The target was phosphoenolpyruvate carboxykinase from Ketogulonicigenium.

Target sequence: MRIAAQLLTGLALAAGLAAPAMAQSQRNTAGVDIGAVCPSGFTSTATAATVPVLAWTDHVPASPGFGFATRANVNVPAGSGDLVLTLTRPTLDGGTTQEQFRQQINGQGVSAFAYTFATPDETVAGTWRLVAEAGGAQIYTAEVTVYTPGANDSLIASCS

Starting minibinder: MEKFKDLPNIIAKGSELPDLGIVEFKVTKISKNAIVVKFKGENGDSNQIFHSSEDPDELDEMTKEEIKEFAKELLEEYIEELKQ

A model of the two together, with the target as the first chain:
């Protein structure tokens, strides 16, 4: 269907606010789509695969309630067990912390992940790194630059 | 006593829910009509559930303690669904 068609089809159709896909075509560096998510995008009916993406970018503001989503086509070898996503993120004290999430994907599928900055200790600028592994093998990685927004940040303003 | 509509982002930090296999949870306001409940299970895995209200008045008049109890109910429903 429309699985791997990233630049011209999904983005151009998805939102009235979306720029043309070519103007925002640099989504990620490792074959993982990364996008910013407004606080209003996190609803009880949204999934990581369906959460509305404000902009396809790996630069996301450290703003309360904001977040990001990642989407990757994967092939998880049979017998590998669950896909384990380890998120390494900065802490307020200048260190890092890790959180683990599990996904059941067997064979070809989509690994979709979303994260909201729900507390001050999660609203921390720095490099956030997501590593997905199955059976001890790395399946994909993603890096998100969470930045300190200025007073008139355009992404934050777009969520008003 | 403060109500949801007037609460800041962080509403409550979690206590153990041993009957549910949860070692900690947090409840956070993420918009005027939505919360997220983030929790860690006994196996060390993190999880989250979102609740948004289509009725804006559902959450508005809840106190911090009422929101915390509501979050526990959401967690109970989630865990019960996993058994089925």
């Amino acid at each position: 269907m429309r699985i791997a068609a990233q630049l011209l089809t999904g983005l151009a159709l998805a939102a009235g606010l979306a720029a043309p896909a070519m103007a925002q075509s640099q989504r990620n560096t490792a074959g993982v789509d990364i996008g910013a998510v407004c606080p209003s995008g996190f609803t009880s009916t949204a999934t990581a695969a369906t959460v509305p993406v404000l902009a396809w970018t790996d630069h996301v503001p450290a703003s309360p309630g904001f977040g990001f989503a990642t989407r990757a086509n994967v092939n998880v070898p049979a017998g590998s067990g669950d896909l384990v996503l380890t998120l390494t993120r900065p802490t307020l004290d200048g260190g890092t912390t890790q959180e683990q999430f599990r996904q059941q994907i067997n064979g070809q599928g989509v690994s979709a992940f979303a994260y909201t900055f729900a507390t001050p200790d999660e609203t921390v600028a720095g490099t956030w790194r997501l590593v997905a592994e199955a059976g001890g093998a790395q399946i994909y990685t993603a890096e998100v630059t969470v930045y300190t927004p200025g007073a008139n940040d355009s992404l934050i303003a777009s969520c008003s | 006593m403060e109500k949801f509509k007037d609460l800041p982002n962080i509403i409550a930090k979690g206590s153990e829910l041993p009957d549910l296999g949860i070692v900690e949870f947090k409840v956070t306001k993420i918009s005027k009509n939505a919360i997220v409940v983030k929790f860690k299970g006994e196996n060390g895995d993190s999880n989250q559930i979102f609740h948004s209200s289509e009725d804006p008045d559902e959450l508005d008049e809840m106190t911090k303690e009422e929101i915390k109890e509501f979050a526990k109910e959401l967690l109970e429903e989630y865990i019960e669904e996993l058994k089925q």

All structures and binding effects described here were predicted, and none were measured.

The first mutant combined Lys26→Gln and Ile30→Leu in the binder's second strand. Lys26 had touched the target's Thr119 and formed a salt bridge with its Glu122, while Ile30 had grazed Pro39, Phe42, Gly65 and Thr116. The mutant was predicted to engage the target less strongly than the starting design, which remained the reference. It had no reliable placement, and neither mutation could be singled out.

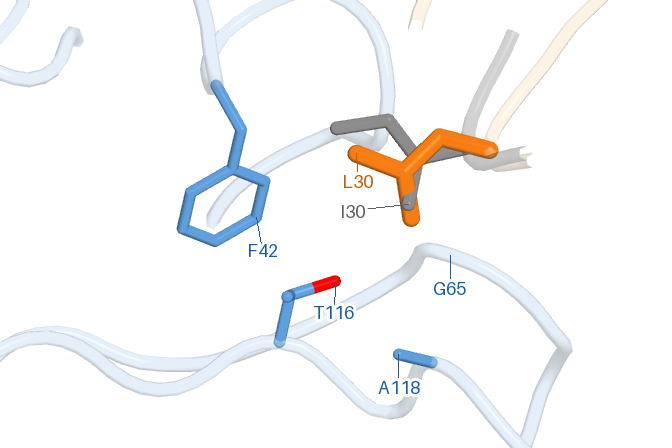
Ile30→Leu near the target's Phe42, Gly65 and Thr116, with the old side chain gray, the new one orange and target residues blue. Dashes in these pictures mark polar contacts in a single prediction; the description keeps to bonds found in a majority of the models.

Ile30→Glu, made alone, changed the same side chain beside the target's Pro39 and Phe42. Modelled with the target, it was seemingly a weaker binder than the reference. Its position was uncertain, but a carboxylate probably suited this largely nonpolar patch poorly.

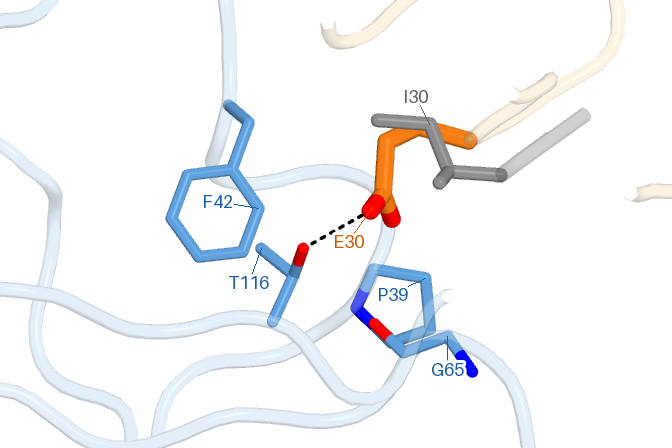
Ile30→Glu with the target's Pro39, Phe42, Gly65 and Thr116.

Thr28→Trp and Val36→Leu enlarged residues in the second and third strands. Thr28 had hydrogen-bonded to the backbone of the target's Ala118, and Val36 had rested against its Thr116. Relative to the reference, the pair seemed to disfavor the modelled complex. No dependable arrangement emerged; crowding or loss of the threonine hydroxyl may have contributed.

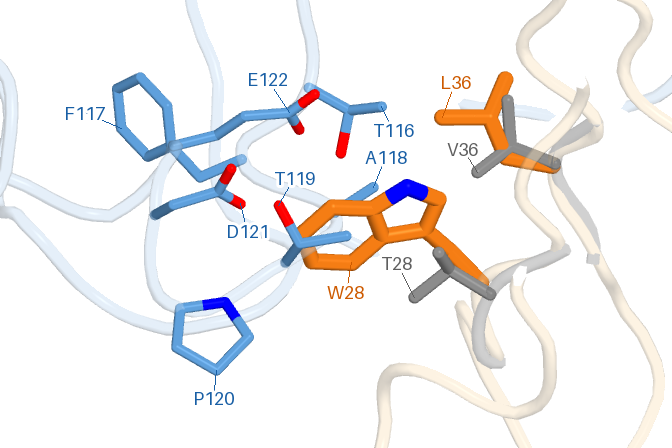
Thr28→Trp and Val36→Leu, overlaid on the reference pose near the target's Thr116 and Ala118.

The next mutant carried Lys26→Met, Ala34→Leu and Asp45→Arg. Lys26 had paired with the target's Glu122, Ala34 had brushed its Phe42, and Asp45, in the fourth strand, had formed a salt bridge with its Arg102. Predicted affinity came out behind the reference. The contacts were unresolved, though placing one arginine opposite another plausibly caused repulsion.

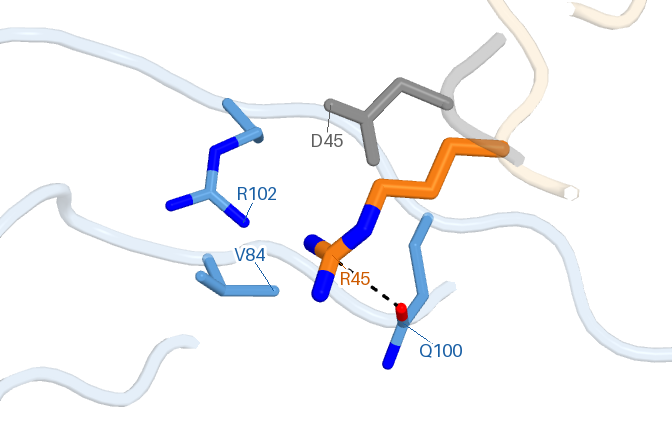
Asp45→Arg with the target's Val84, Gln100 and Arg102.

Ile30→Leu returned alongside Ala34→Glu and Asp45→Asn. The original Ile30 and Ala34 had lightly touched the target's Phe42, and Asp45 had paired with its Arg102. Per the model, binding moved downward from the reference. No trustworthy complex was found, although a new charge near Phe42 was again a possible liability.

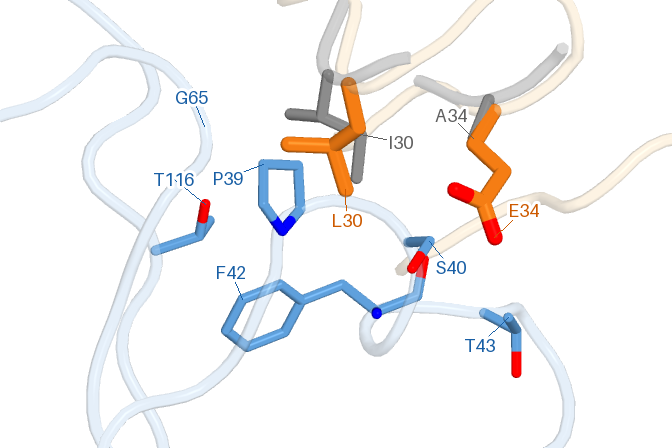
Ile30→Leu and Ala34→Glu, overlaid on the reference pose near the target's Pro39 and Phe42.

Lys26→Arg, Thr28→Ser and Ser46→Pro were made together. Lys26 and Thr28 had held the target's Glu122 and Ala118, while Ser46, in the fourth strand, had touched its Phe101 and shared a backbone hydrogen bond with its Gln100. The mutant was predicted to engage less strongly than the reference. Its placement was unclear. Proline lacks a backbone NH and may have disrupted strand pairing, but it was not tested alone.

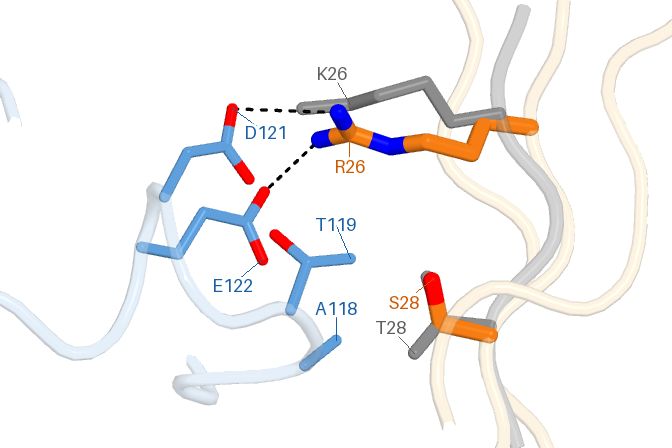
Lys26→Arg and Thr28→Ser with the target's Ala118, Thr119 and Glu122.

Ile35→Arg, Val36→Ile and Lys38→Arg all fell in the third strand. Ile35 had made no lasting contact, and Val36 had touched the target's Thr116. Lys38 had bonded to that residue's backbone, touched Ala118 and formed a salt bridge with Glu122. In the model, this was seemingly a weaker binder than the reference. Keeping a positive charge at position 38 was not enough, and no reliable contacts were available to explain why.

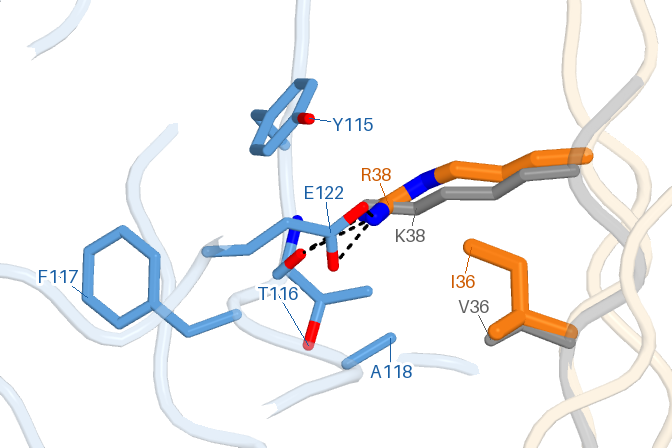
Lys38→Arg and Val36→Ile with the target's Thr116, Ala118 and Glu122.

Ile30→Ala and Ser46→Lys shortened the side chain near the target's Phe42 and lengthened the one against its Phe101. Relative to the reference, they seemed to disfavor the predicted complex. The binder could not be placed with confidence; lost nonpolar surface and crowding were both possible causes.

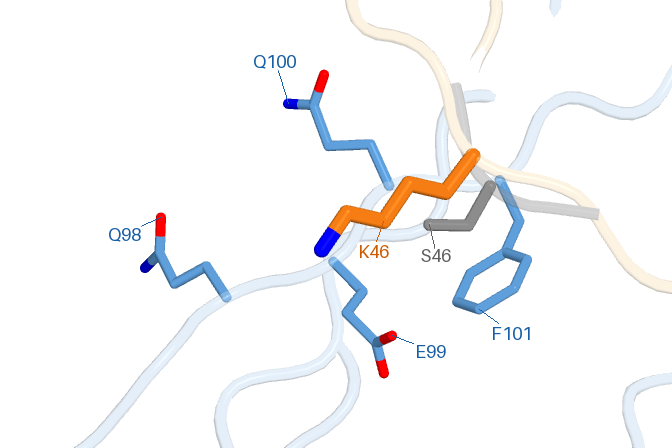
Ser46→Lys with the target's Glu99, Gln100 and Phe101.

Lys26→Leu and Asp45→Asn removed the charges that had paired with the target's Glu122 and Arg102. Predicted affinity came out about even, and the reference was kept. Leu26 made no lasting contact, but Asn45 still touched Arg102 and hydrogen-bonded to its backbone. The binder shifted, settling Ile30 against the target's Pro39 and Gly65 and bonding Gln48 to its Thr116, while Ser46 lost its backbone bond and Lys38 some packing. These gains may have offset the losses, and neither removed salt bridge appeared essential.

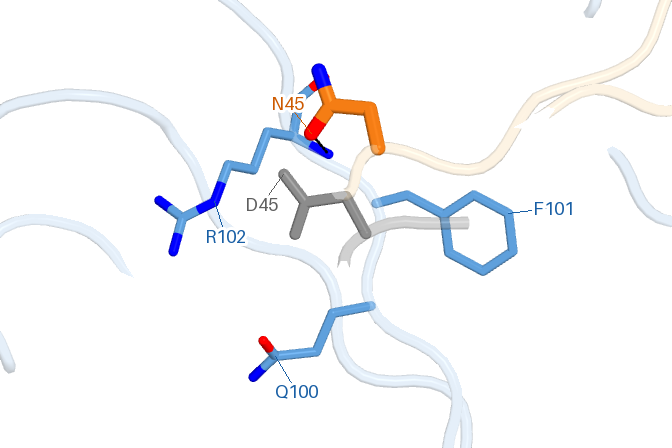
Asp45→Asn with the target's Gln100, Phe101 and Arg102.

Ser46→Leu alone replaced the small residue lying along the target's Gln100 and Phe101. Per the model, binding moved downward from the reference. No convincing complex emerged. As with proline and lysine, the replacement may have fitted poorly where the backbones met.

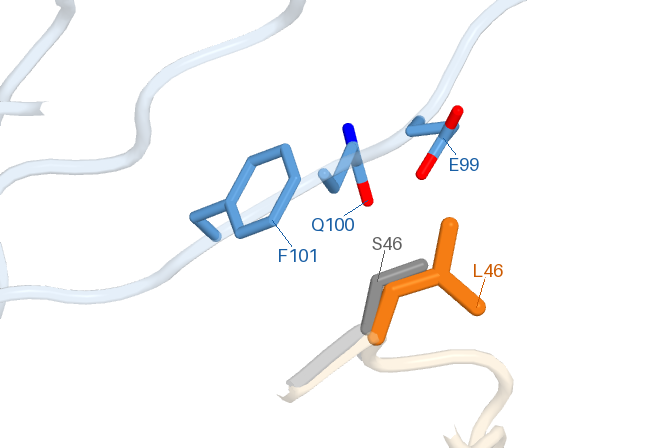
Ser46→Leu, overlaid on the reference pose beside the target's Glu99, Gln100 and Phe101.

Lys38→Gly and Ser52→Asn came next. Lys38 had linked the target's Thr116 and Glu122, while Ser52, in the fourth strand, had touched its Thr43 and bonded to its Ser44 backbone. The mutant was predicted to engage less strongly than the reference. Its arrangement was uncertain, but glycine could not supply lysine's side-chain bonds and may also have loosened the strand.

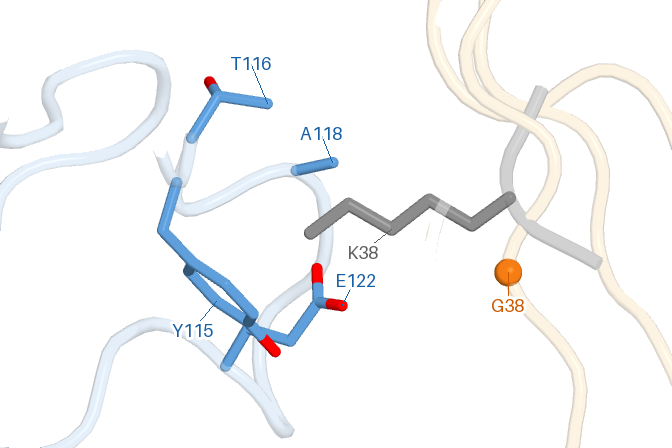
Lys38→Gly with the target's Thr116, Ala118 and Glu122.

Ile10→Val and Lys38→Phe changed a first-strand residue with no persistent contact and the lysine reaching the target's Thr116 and Glu122. The modelled mutant was seemingly a weaker binder than the reference, and again could not be placed reliably. Every replacement of Lys38 had now fared poorly, suggesting that its particular reach and amino group mattered, although none was made alone.

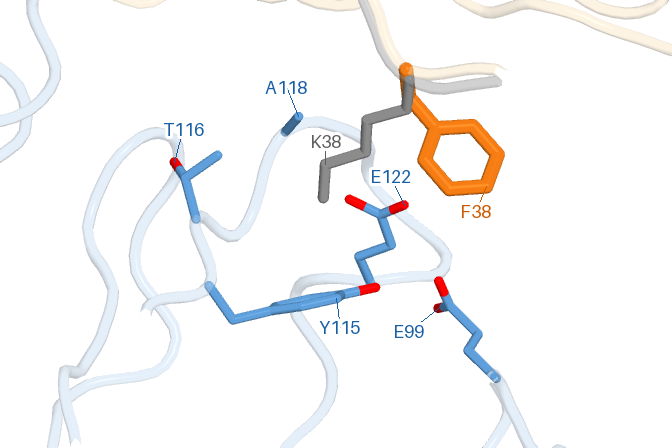
Lys38→Phe, overlaid on the reference pose near the target's Thr116 and Glu122.

His51→Tyr changed a fourth-strand residue that had only skimmed the target's Ser44. It seemed to favor the predicted complex relative to the reference, and the mutant became the new reference. Tyr51 touched Ser44 just as lightly, but neighboring Ser52 gained a backbone hydrogen bond to it. Tyrosine suits β-strands and may have steadied this one; its own contacts did not explain the gain.

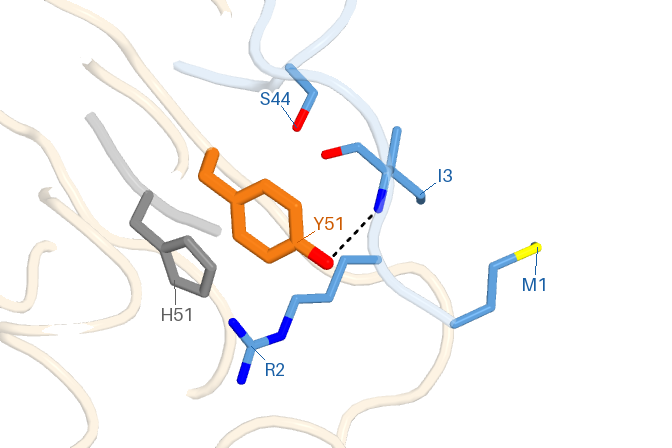
His51→Tyr with the target's Ser44 and its N-terminal Met1, Arg2 and Ile3.

Asp45→Phe, Phe50→Trp and Ser52→Lys were then added along the fourth strand. Asp45 had paired with the target's Arg102, Phe50 had lain against its Phe42, Thr43 and Thr116, and Ser52 had bonded to its Ser44. Predicted affinity came out far ahead of the reference, and all three were carried forward.

The binder shifted, and Phe45 covered the target's Val84, Gln100, Phe101 and Arg102. Trp50 spread across the target's Phe42, Ala46, Thr47, Ala48, Val51 and Ala114, bonding to Thr116 and pairing backbones with Ala46. Lys52 gave up the Ser44 bonds, reached the target's Ser40 backbone and lay along Phe42 and Thr43. The binder's Ile30 also settled against Phe42 and Gly65. Broader burial by the aromatic rings probably outweighed the lost polar contacts, though no mutation could be credited individually.

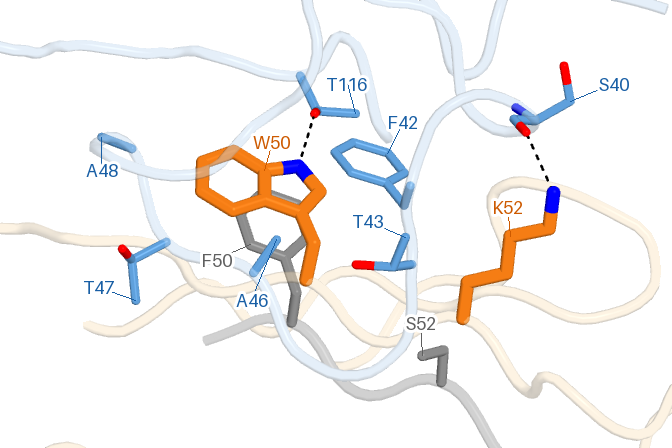
Phe50→Trp and Ser52→Lys with the target's Ser40, Phe42, Thr43, Ala46 and Thr116.

Ile11→Glu and Asn43→Asp changed a first-strand residue with no stable contact and a loop residue that had grazed the target's Arg102. Per the model, binding moved upward, and this mutant became the reference. Asp43 formed a salt bridge with Arg102, while Glu11 still had no steady partner. The binder's Ser31 also gained contacts with the target's Pro39 and Ser40, and Ile10 left Thr119. Restoring a charge partner for Arg102 while keeping Phe45 was the likeliest benefit, though it was not isolated.

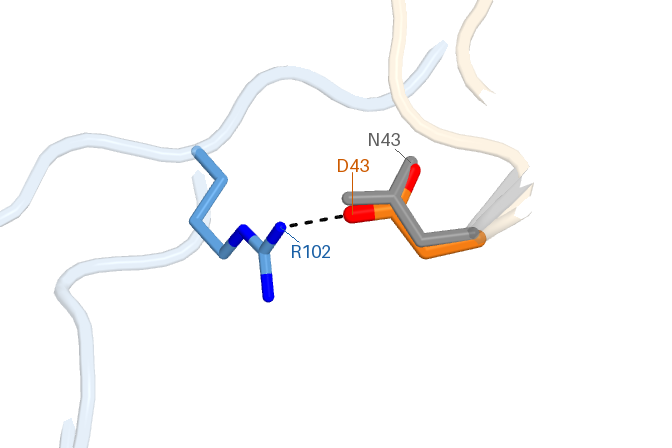
Asn43→Asp with the target's Arg102.

Phe45→Ile, Ser46→Ala and Gln48→Leu trimmed a ring and removed polar groups from the fourth strand. Phe45 had covered the target's Val84 and Gln100 through Arg102, Ser46 had bonded to its Glu99 and Gln100, and Gln48 had touched its Tyr115 and bonded to the Thr116 backbone. The mutant was predicted to engage far less strongly than the reference and was dropped. Ile45 no longer reached Val84, Ala46 kept only the backbone bond and the Phe101 contact, and Leu48 touched only Tyr115. Ile30 also slid from its patch toward the target's Thr116 and Ala118. Reduced packing and lost hydrogen bonds probably both contributed.

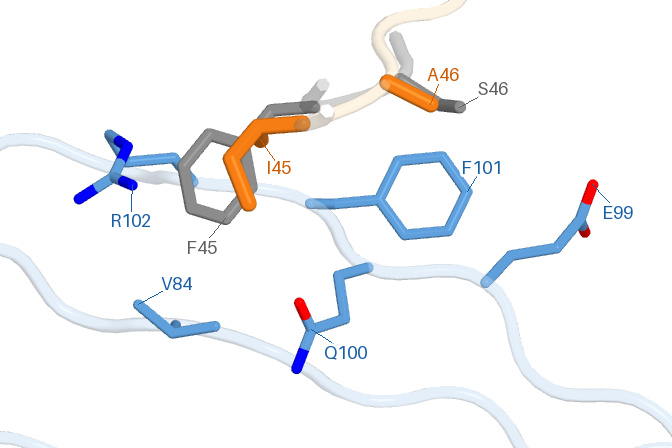
Phe45→Ile and Ser46→Ala with the target's Val84, Glu99, Gln100, Phe101 and Arg102.

The best design carried Ile11→Glu, Asn43→Asp, Asp45→Phe, Phe50→Trp, His51→Tyr and Ser52→Lys. It was predicted to bind far better than the starting design, with a confidently modelled interface.

Final sequence: MEKFKDLPNIEAKGSELPDLGIVEFKVTKISKNAIVVKFKGEDGFSNQIWYKSEDPDELDEMTKEEIKEFAKELLEEYIEELKQ

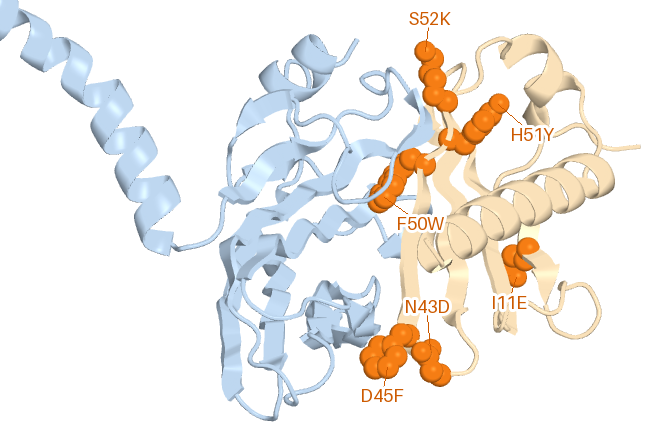
The final complex, with the target pale blue, the binder pale orange and the mutated side chains as orange spheres.

The predictions favored an interface carried mainly by the binder's fourth strand, with large aromatics at position 45, over the target's Val84 and Phe101, and at position 50, among its Phe42, Val51 and Ala114. Between them, they favored a small serine at 46 and a glutamine at 48, hydrogen-bonding to the target's Glu99 and Thr116. Tyrosine at 51 helped, and lysine at 52 accompanied the largest gain.

Around that strand, the favored binder had an acid at 43 facing the target's Arg102, a lysine at 38 reaching its Thr116 and Glu122, and an isoleucine at 30 against its Pro39 and Phe42. The charge at 26 appeared dispensable. The clearest things to avoid were an acid at 30 and a bulky residue at 46. On evidence from combined mutations only, the predictions also argued against replacing Lys38, enlarging positions 28 and 36, placing arginine at 45, and swapping the ring and polar groups at 45, 46 and 48 for aliphatic side chains.